# Reading a minibinder's interface with a methyltransferase-like target

The target is a methyltransferase domain-containing protein from Sphingomonadales, or possibly one domain of it.

Target sequence: MAQDSAWVAVSEFVRNPGMVGSAVPASARMVRRMLAPLDWQRISILVEYGPGTGRFTFEALERMRRDAVLLAIETGERFVKTLRQRCDDRRLIVVQGTAQDVNRHLAEHGLGEADCILTGLPFSTLEPGDAEAIMRETVRAMSPCGTLAAYQMRTAIRPLLRRHFASLRESYEWRNIPPCHLYWATGKRQ

The binder is a 64-residue helical miniprotein.

Starting sequence: MEKPTEDAVVKLYAEKFKLPENAVRKVYRLVKKEFNLKTAKEVHTYLMAMVFLGIFPKFVKEQE

The predicted pose of the binder on its target:
């Protein structure tokens, strides 16, 4: 009886995961797998959408050149304050804002195009028009040789990546809860 | 990329939640049978759903 009710809830969740929160918990293994393939010597400007508690942020800072900049765009006021308090690295710029405004944030800080953009933004939860708009702004913000590095619970981002990038590498990180699809897209299309 | 195995998935969840492997394996197999799942990847998805619903540790403890 109670077990049957639980199984119904599990089945409904699997069929309709749109109720999952925006932040994907990231194990140390998943963070390393996302970051290791990136060409850190070529990255002068790194943008991160939704750093949260900074799991990718701090690991990226460890790998970045001394003259590189990380612009972290975070909607949550609490996360912004926490990141600023916990990190005195002058390469890190934390702004309160949305991914849709990435080009404005870059310009306001005197930064050029991004060599890499990291995101765990859950594209499967976005309206198709919003997802497309964010992707267009992201592509516009990127240098021609830049990489979009995305980790996702679902695959809704895949057709967007295929439309906007000439090359897409994907992997599956099952040693994470939740399990995640990892994407590295290069060769932005104009 | 290698597919996950039952053992690997069971160990992942047991380590994450500090639960006995044997009890986690019982839940793994119950879920696999209940939903007629064929692969460890599919079972992993359902176990993740139980975690998000807040019922996974309770179900494991009921097995042991």
């Amino acid at each position: 009886m109670a077990q049957d009710s639980a199984w119904v809830a599990v089945s409904e969740f699997v069929r309709n995961p749109g109720m999952v929160g925006s932040a994907v918990p990231a194990s140390a293994r998943m963070v390393r797998r996302m970051l290791a393939p990136l060409d850190w010597q070529r990255i002068s400007i790194l943008v991160e959408y939704g750093p949260g508690t900074g799991r990718f942020t701090f690991e990226a800072l460890e790998r970045m050149r001394r003259d590189a900049v990380l612009l972290a765009i975070e909607t949550g006021e609490r996360f912004v304050k926490t990141l600023r308090q916990r990190c005195d690295d002058r390469r890190l710029i934390v702004v309160q804002g949305t991914a849709q405004d990435v080009n404005r944030h870059l310009a306001e800080h005197g930064l050029g195009e991004a060599d890499c953009i990291l995101t765990g933004l859950p594209f499967s939860t976005l309206e198709p028009g919003d997802a497309e708009a964010i992707m267009r702004e992201t592509v516009r913000a990127m240098s021609p040789c830049g990489t979009l590095a995305a980790y996702q619970m679902r695959t809704a981002i895949r057709p967007l990546l295929r439309r906007h990038f000439a090359s897409l590498r994907e992997s599956y990180e099952w040693r994470n809860i939740p399990p995640c699809h990892l994407y590295w897209a290069t060769g932005k299309r104009q | 990329m290698e597919k996950p195995t039952e053992d690997a998935v069971v160990k992942l969840y047991a380590e994450k939640f500090k639960l006995p492997e044997n009890a986690v394996r019982k839940v793994y197999r119950l879920v696999k049978k209940e939903f007629n799942l064929k692969t460890a990847k599919e079972v992993h998805t359902y176990l993740m759903a139980m975690v998000f619903l807040g019922i996974f540790p309770k179900f494991v403890k009921e097995q042991e």

The target's site is largely hydrophobic and has two main parts. One is a helix near the N-terminus, presenting Trp7, Val10, Phe13 and Val14. The other is a loop running from Trp174 through Ile177 to Pro178 and Pro179, with Tyr172 on the adjoining strand. The binder's first helix lies against the loop, its second and fourth against the target's helix, and its third reaches both.

All structures and outcomes here are predicted by a computational model, not measured in the lab. Each mutant alters the binder and is compared with the baseline, the best design so far.

## Mutant 1

M48S/F52M scores above the starting design and becomes the baseline. Both positions are in helix 3. Met48 touches the target's Pro178 and Pro179, while the small Ser48 keeps only Pro178. Replacing Phe52 with flexible methionine preserves contact with the target's Phe13 but gives up Val20 and Pro178. Less bulk may help the helix settle, though the lost contacts alone don't explain the gain.

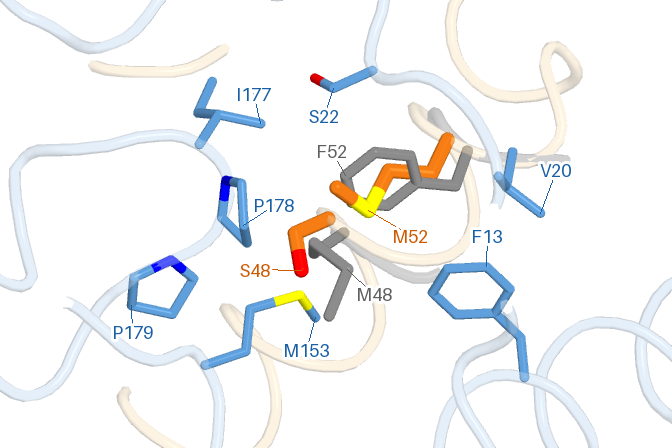
F52M and M48S near the target's Phe13, Pro178 and Pro179, with old side chains gray, new ones orange and target residues blue. In every panel, a dashed line is a polar contact in that particular model; the text follows the consensus of the predictions, so the two can differ.

## Mutant 2

L12V/I55M scores far below the baseline. The model cannot place this mutant reliably, so there are no new contacts to read. In the baseline, Leu12 in helix 1 rests against the target's Arg175 and Ile177, and Ile55 in helix 4 only grazes Ala6 and Val10. Valine is shorter than leucine and less suited to helices, but either mutation could be responsible.

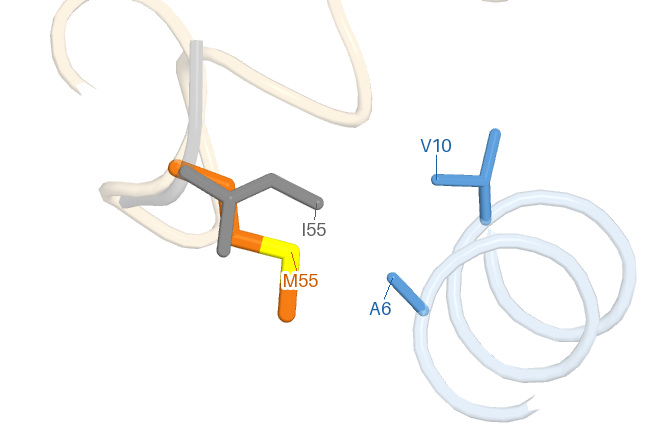
I55M beside the target's Ala6 and Val10, with the mutant laid onto the earlier design's pose.

## Mutant 3

With L53K/F59W, the modelled interface deteriorates. Leu53 in helix 3 covers the target's Ala9, Val10 and Phe13, whereas Lys53 reaches only Phe13. In helix 4, Trp59 keeps Phe59's partners, Gln3, Ala6 and Trp7. The likelier culprit is lysine, which brings a charge to a nonpolar patch.

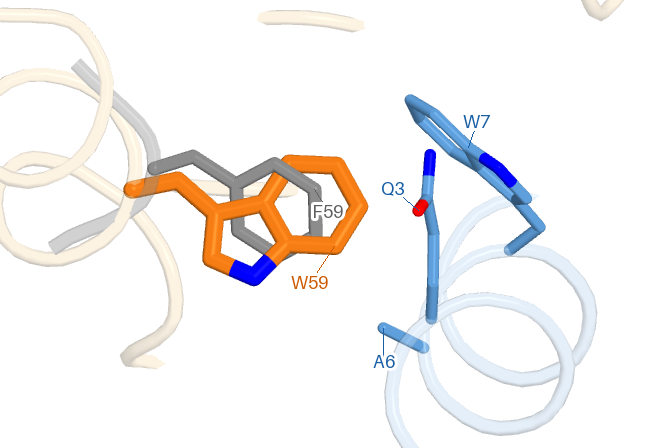
F59W beside the target's Gln3, Ala6 and Trp7.

## Mutant 4

Y46V scores level with the baseline and is not kept. Tyr46 in helix 3 lies against the target's Val10 and Val14, which the smaller valine hardly reaches. The ring's contacts appear dispensable.

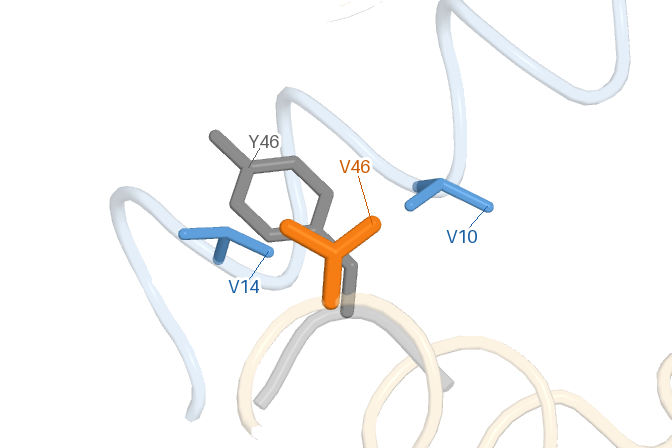
Y46V beside the target's Val10 and Val14.

## Mutant 5

L12A/K16N/A49Q is much less likely to bind, by the model, and has no dependable docked position. In the baseline, Leu12 and Lys16 both meet the target's Ile177, and Ala49 in helix 3 sits against Phe13. Shortening the first two could uncover the loop, while polar glutamine could crowd Phe13.

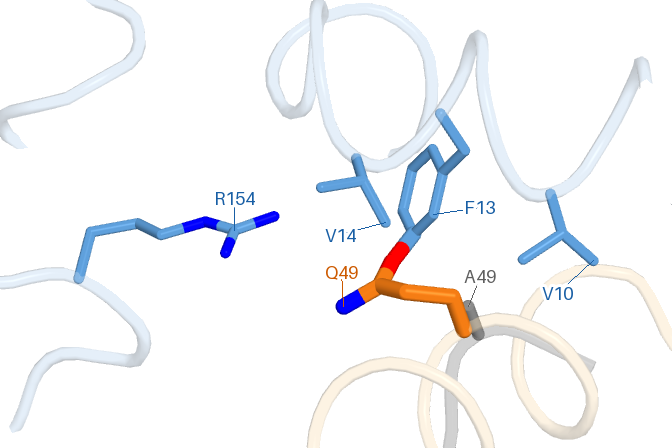
A49Q near the target's Val10, Phe13 and Val14.

## Mutant 6

K41A/S48L scores far below the baseline, again without a trustworthy placement. Alanine removes most of the helix 3 side chain that lies on the target's Tyr172. Leucine adds branched bulk where Ser48 meets Pro178, and may fit less readily than the original, unbranched methionine. The two effects can't be separated.

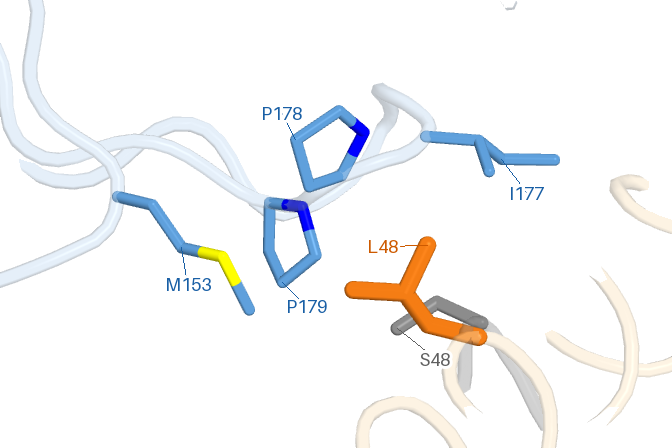
S48L near the target's Ile177, Pro178 and Pro179.

## Mutant 7

K16Q/F35Y leaves the modelled interface about as good as before, and the baseline stands. Gln16 touches the target's Ile177 as lysine does, suggesting that the charge is unnecessary. In helix 2, Tyr35 retains Phe35's contacts with Trp7, Val10 and Ser11 and adds a hydrogen bond to Trp7's backbone. However, the binder's Leu30 and Met50 lose touch with Trp7, which may offset that bond.

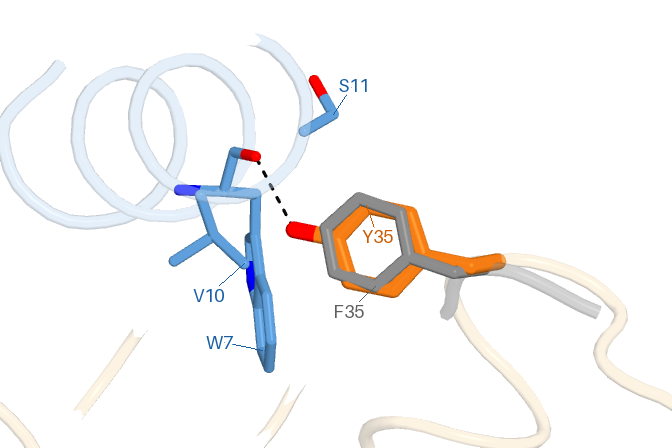
F35Y beside the target's Trp7, Val10 and Ser11.

## Mutant 8

M1G/K41L improves the modelled interface and is carried forward. Neither methionine nor glycine at the binder's N-terminus makes lasting contact. Leu41 keeps lysine's contact with the target's Tyr172 and adds Pro179, while the binder's Met52 picks up Pro25. Leucine probably supplies the gain, since a nonpolar side chain suits these two rings.

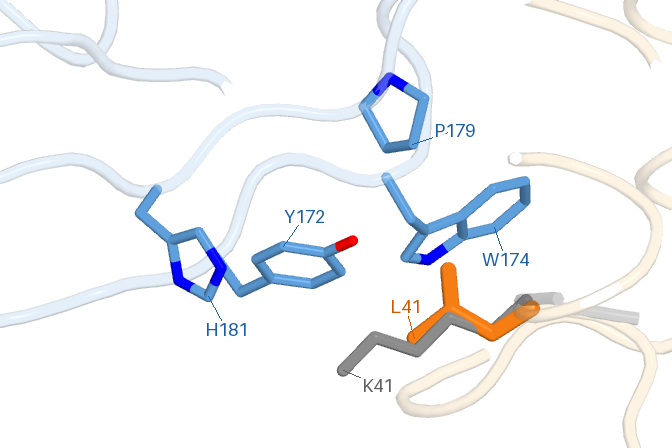
K41L near the target's Tyr172, Trp174 and Pro179.

## Mutant 9

K16F/L30Y/H44V scores far below the baseline. His44 in helix 3 hydrogen-bonds to the backbone of the target's Trp174 and Asn176 and lies against Trp174 and Pro179. Valine cannot make those bonds and merely brushes Trp174. Phe16 still meets Ile177, and Tyr30 in helix 2 keeps Trp7 while gaining a hydrogen bond to Gln3. Losing histidine is therefore the most plausible cause.

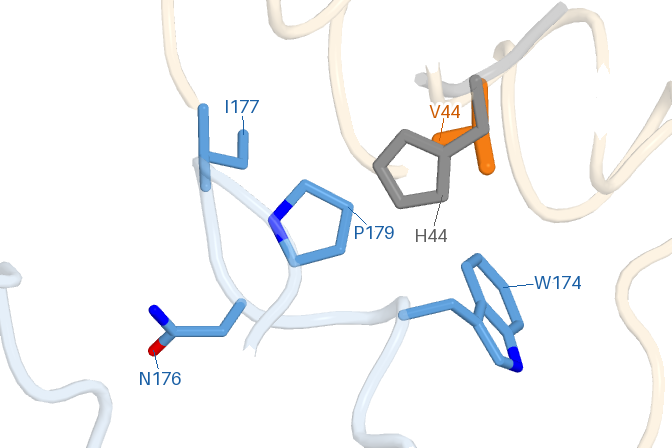
H44V beside the target's Trp174, Asn176 and Pro179.

## Mutant 10

P4L is more likely to bind, by the model, and becomes the baseline. In the binder's N-terminal loop, both proline and leucine touch the target's Trp174. Leucine may cover the ring better and free the backbone, which would fit the new salt bridge between the binder's Glu2 and the target's Arg175.

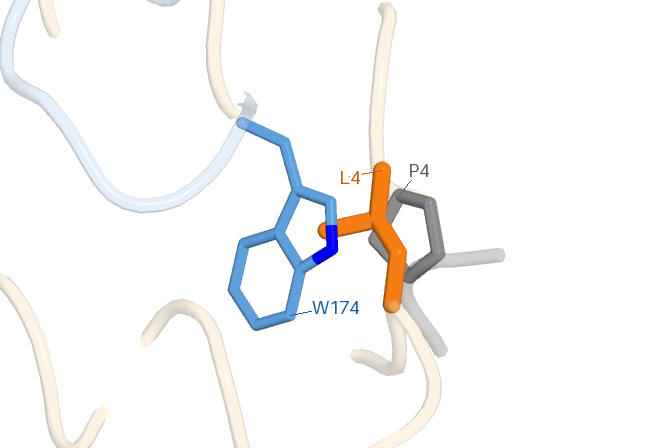
P4L beside the target's Trp174.

## Mutant 11

Under E2Q/L12V/F59A, the modelled interface deteriorates sharply. Neutral Gln2 loses Glu2's salt bridge and backbone hydrogen bond with the target's Arg175. Ala59 gives up all of Phe59's contacts with Gln3, Ala6 and Trp7. Val12 actually touches more of the loop, adding Trp174 and Arg175 to Ile177, so the visible losses lie with the other two mutations.

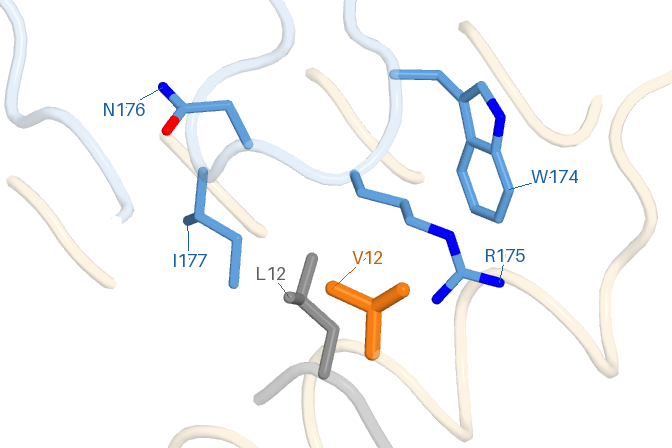
L12V near the target's Trp174, Arg175 and Ile177.

## Mutant 12

L30M/E34K/T45I scores above the baseline and replaces it. In helix 2, Met30 and Lys34 lie against the target's Trp7, as their predecessors do. In helix 3, Thr45 only skims Val14 and Pro179, whereas Ile45 settles onto Val14. Trading a hydroxyl for more hydrocarbon suits that neighbour, though no mutation is tested alone.

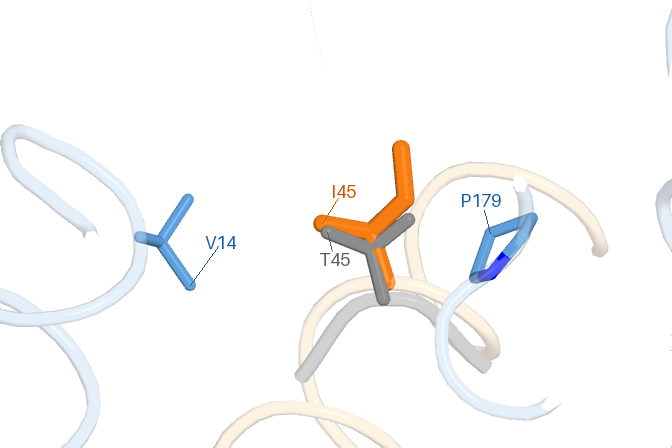
T45I beside the target's Val14 and Pro179.

## Mutant 13

A8G/K18G/E62A scores about the same as the baseline and is set aside. Removing Ala8's methyl group in helix 1 leaves little contact with the target's Trp174, but the binder's Glu2 and Leu12 now touch that residue, perhaps compensating. Position 18, in a loop, and position 62, in helix 4, make no lasting target contact before or after.

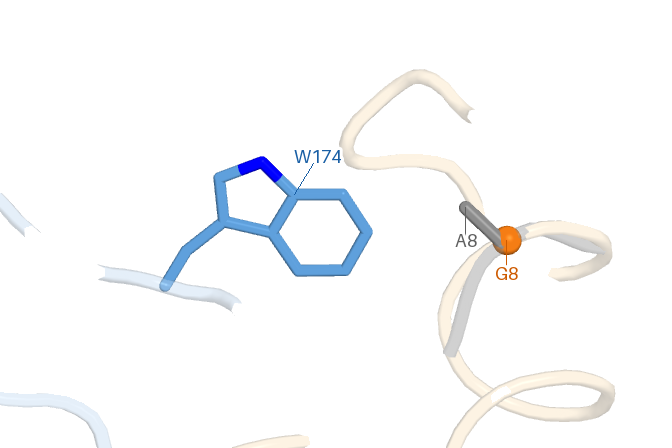
A8G beside the target's Trp174.

## Mutant 14

Y13L/K34Q/A49Q is far less likely to bind, by the model, which finds no convincing way to dock it. In the baseline, Tyr13 in helix 1 meets the target's Ile177, Lys34 meets Trp7, and Ala49 meets Phe13. Both mutants with Gln49 lose their placement, hinting at limited room there, although each carries other changes.

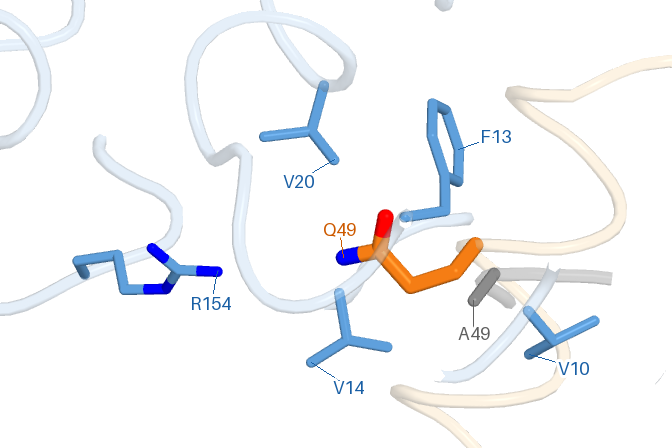
A49Q near the target's Val10, Phe13, Val14 and Val20.

## Mutant 15

L4A/Y13W makes the modelled interface deteriorate badly. Ala4 still touches the target's Trp174 and Trp13 still touches Ile177, so the contacts don't account for the drop. Alanine may cover too little of the ring, or the larger tryptophan may disturb the binder's own packing.

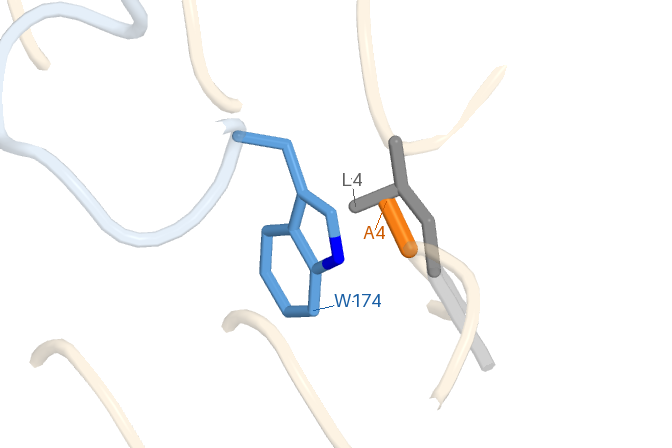
L4A beside the target's Trp174.

## Mutant 16

T5N scores on a par with the baseline, which stays. Neither small polar side chain at this loop position holds any contact with the target, consistent with the lack of change.

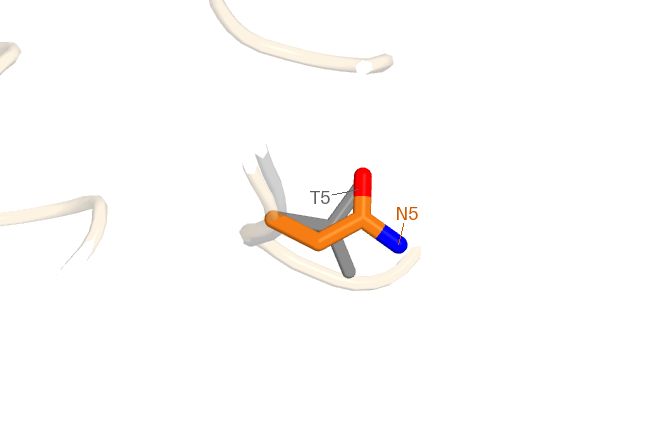
T5N, with no target residue close enough to be drawn.

## Mutant 17

With A8G/K18G/P57S, the modelled interface improves, and the mutations are kept. Gly8 again pulls back from the target's Trp174, and positions 18 and 57 have no lasting target contact before or after. Elsewhere, the binder's Leu12 gains Trp174, Phe17 gains Ile177 and Leu41 regains Pro179. The same glycines bring no gain alongside E62A, so replacing the proline in helix 4 may help indirectly, though it is never tested alone.

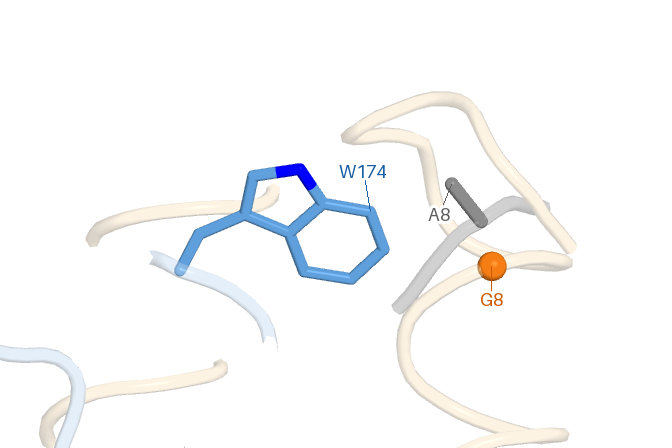
A8G beside the target's Trp174.

## What this target wants

Mutant 17 is the best design overall, scoring far above the start with a confidently predicted interface. It carries M1G/P4L/A8G/K18G/L30M/E34K/K41L/T45I/M48S/F52M/P57S.

Final sequence: GEKLTEDGVVKLYAEKFGLPENAVRKVYRMVKKKFNLKTALEVHIYLSAMVMLGIFSKFVKEQE

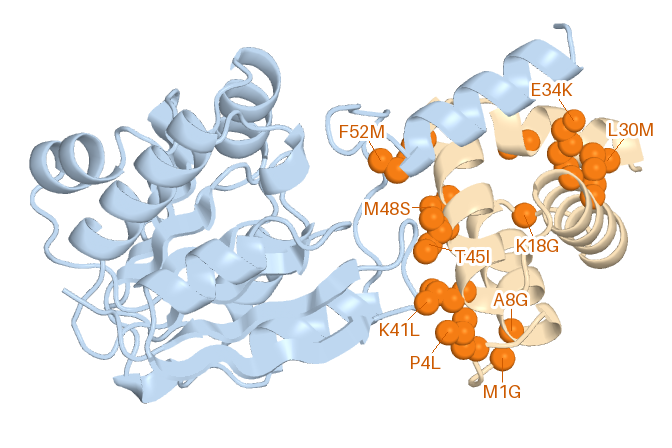
The final complex, with the target pale blue, the binder pale orange and side chains that differ from the start as orange spheres.

Along the target's loop, the predictions favor nonpolar cover with a polar anchor. The binder's Leu4 and Leu12 cover Trp174, Leu12 and Tyr13 meet Ile177, and Leu41 spans Tyr172 and Pro179. His44 supplies the hydrogen bonds to the loop's backbone, and an acidic residue at position 2 may help beside Arg175.

Along the target's helix, they favor hydrophobic side chains: the binder's Ile45 on Val14, Leu53 on Ala9, Val10 and Phe13, and aromatic rings at 35 and 59 on Trp7. Small residues seem to suit binder positions 48 and 49. Flexible Met52 ends up touching the target's Phe13, Gly21, Met153 and Pro178, with a backbone hydrogen bond to Ser22. Positions 5 and 46 tolerate the changes tried.

The predictions argue against shrinking the binder's Leu4, Leu12 or Phe59, replacing Tyr13 or His44, putting a charge at 53, or placing leucine at 48 or glutamine at 49. All these warnings come from combined mutations, so each remains an inference.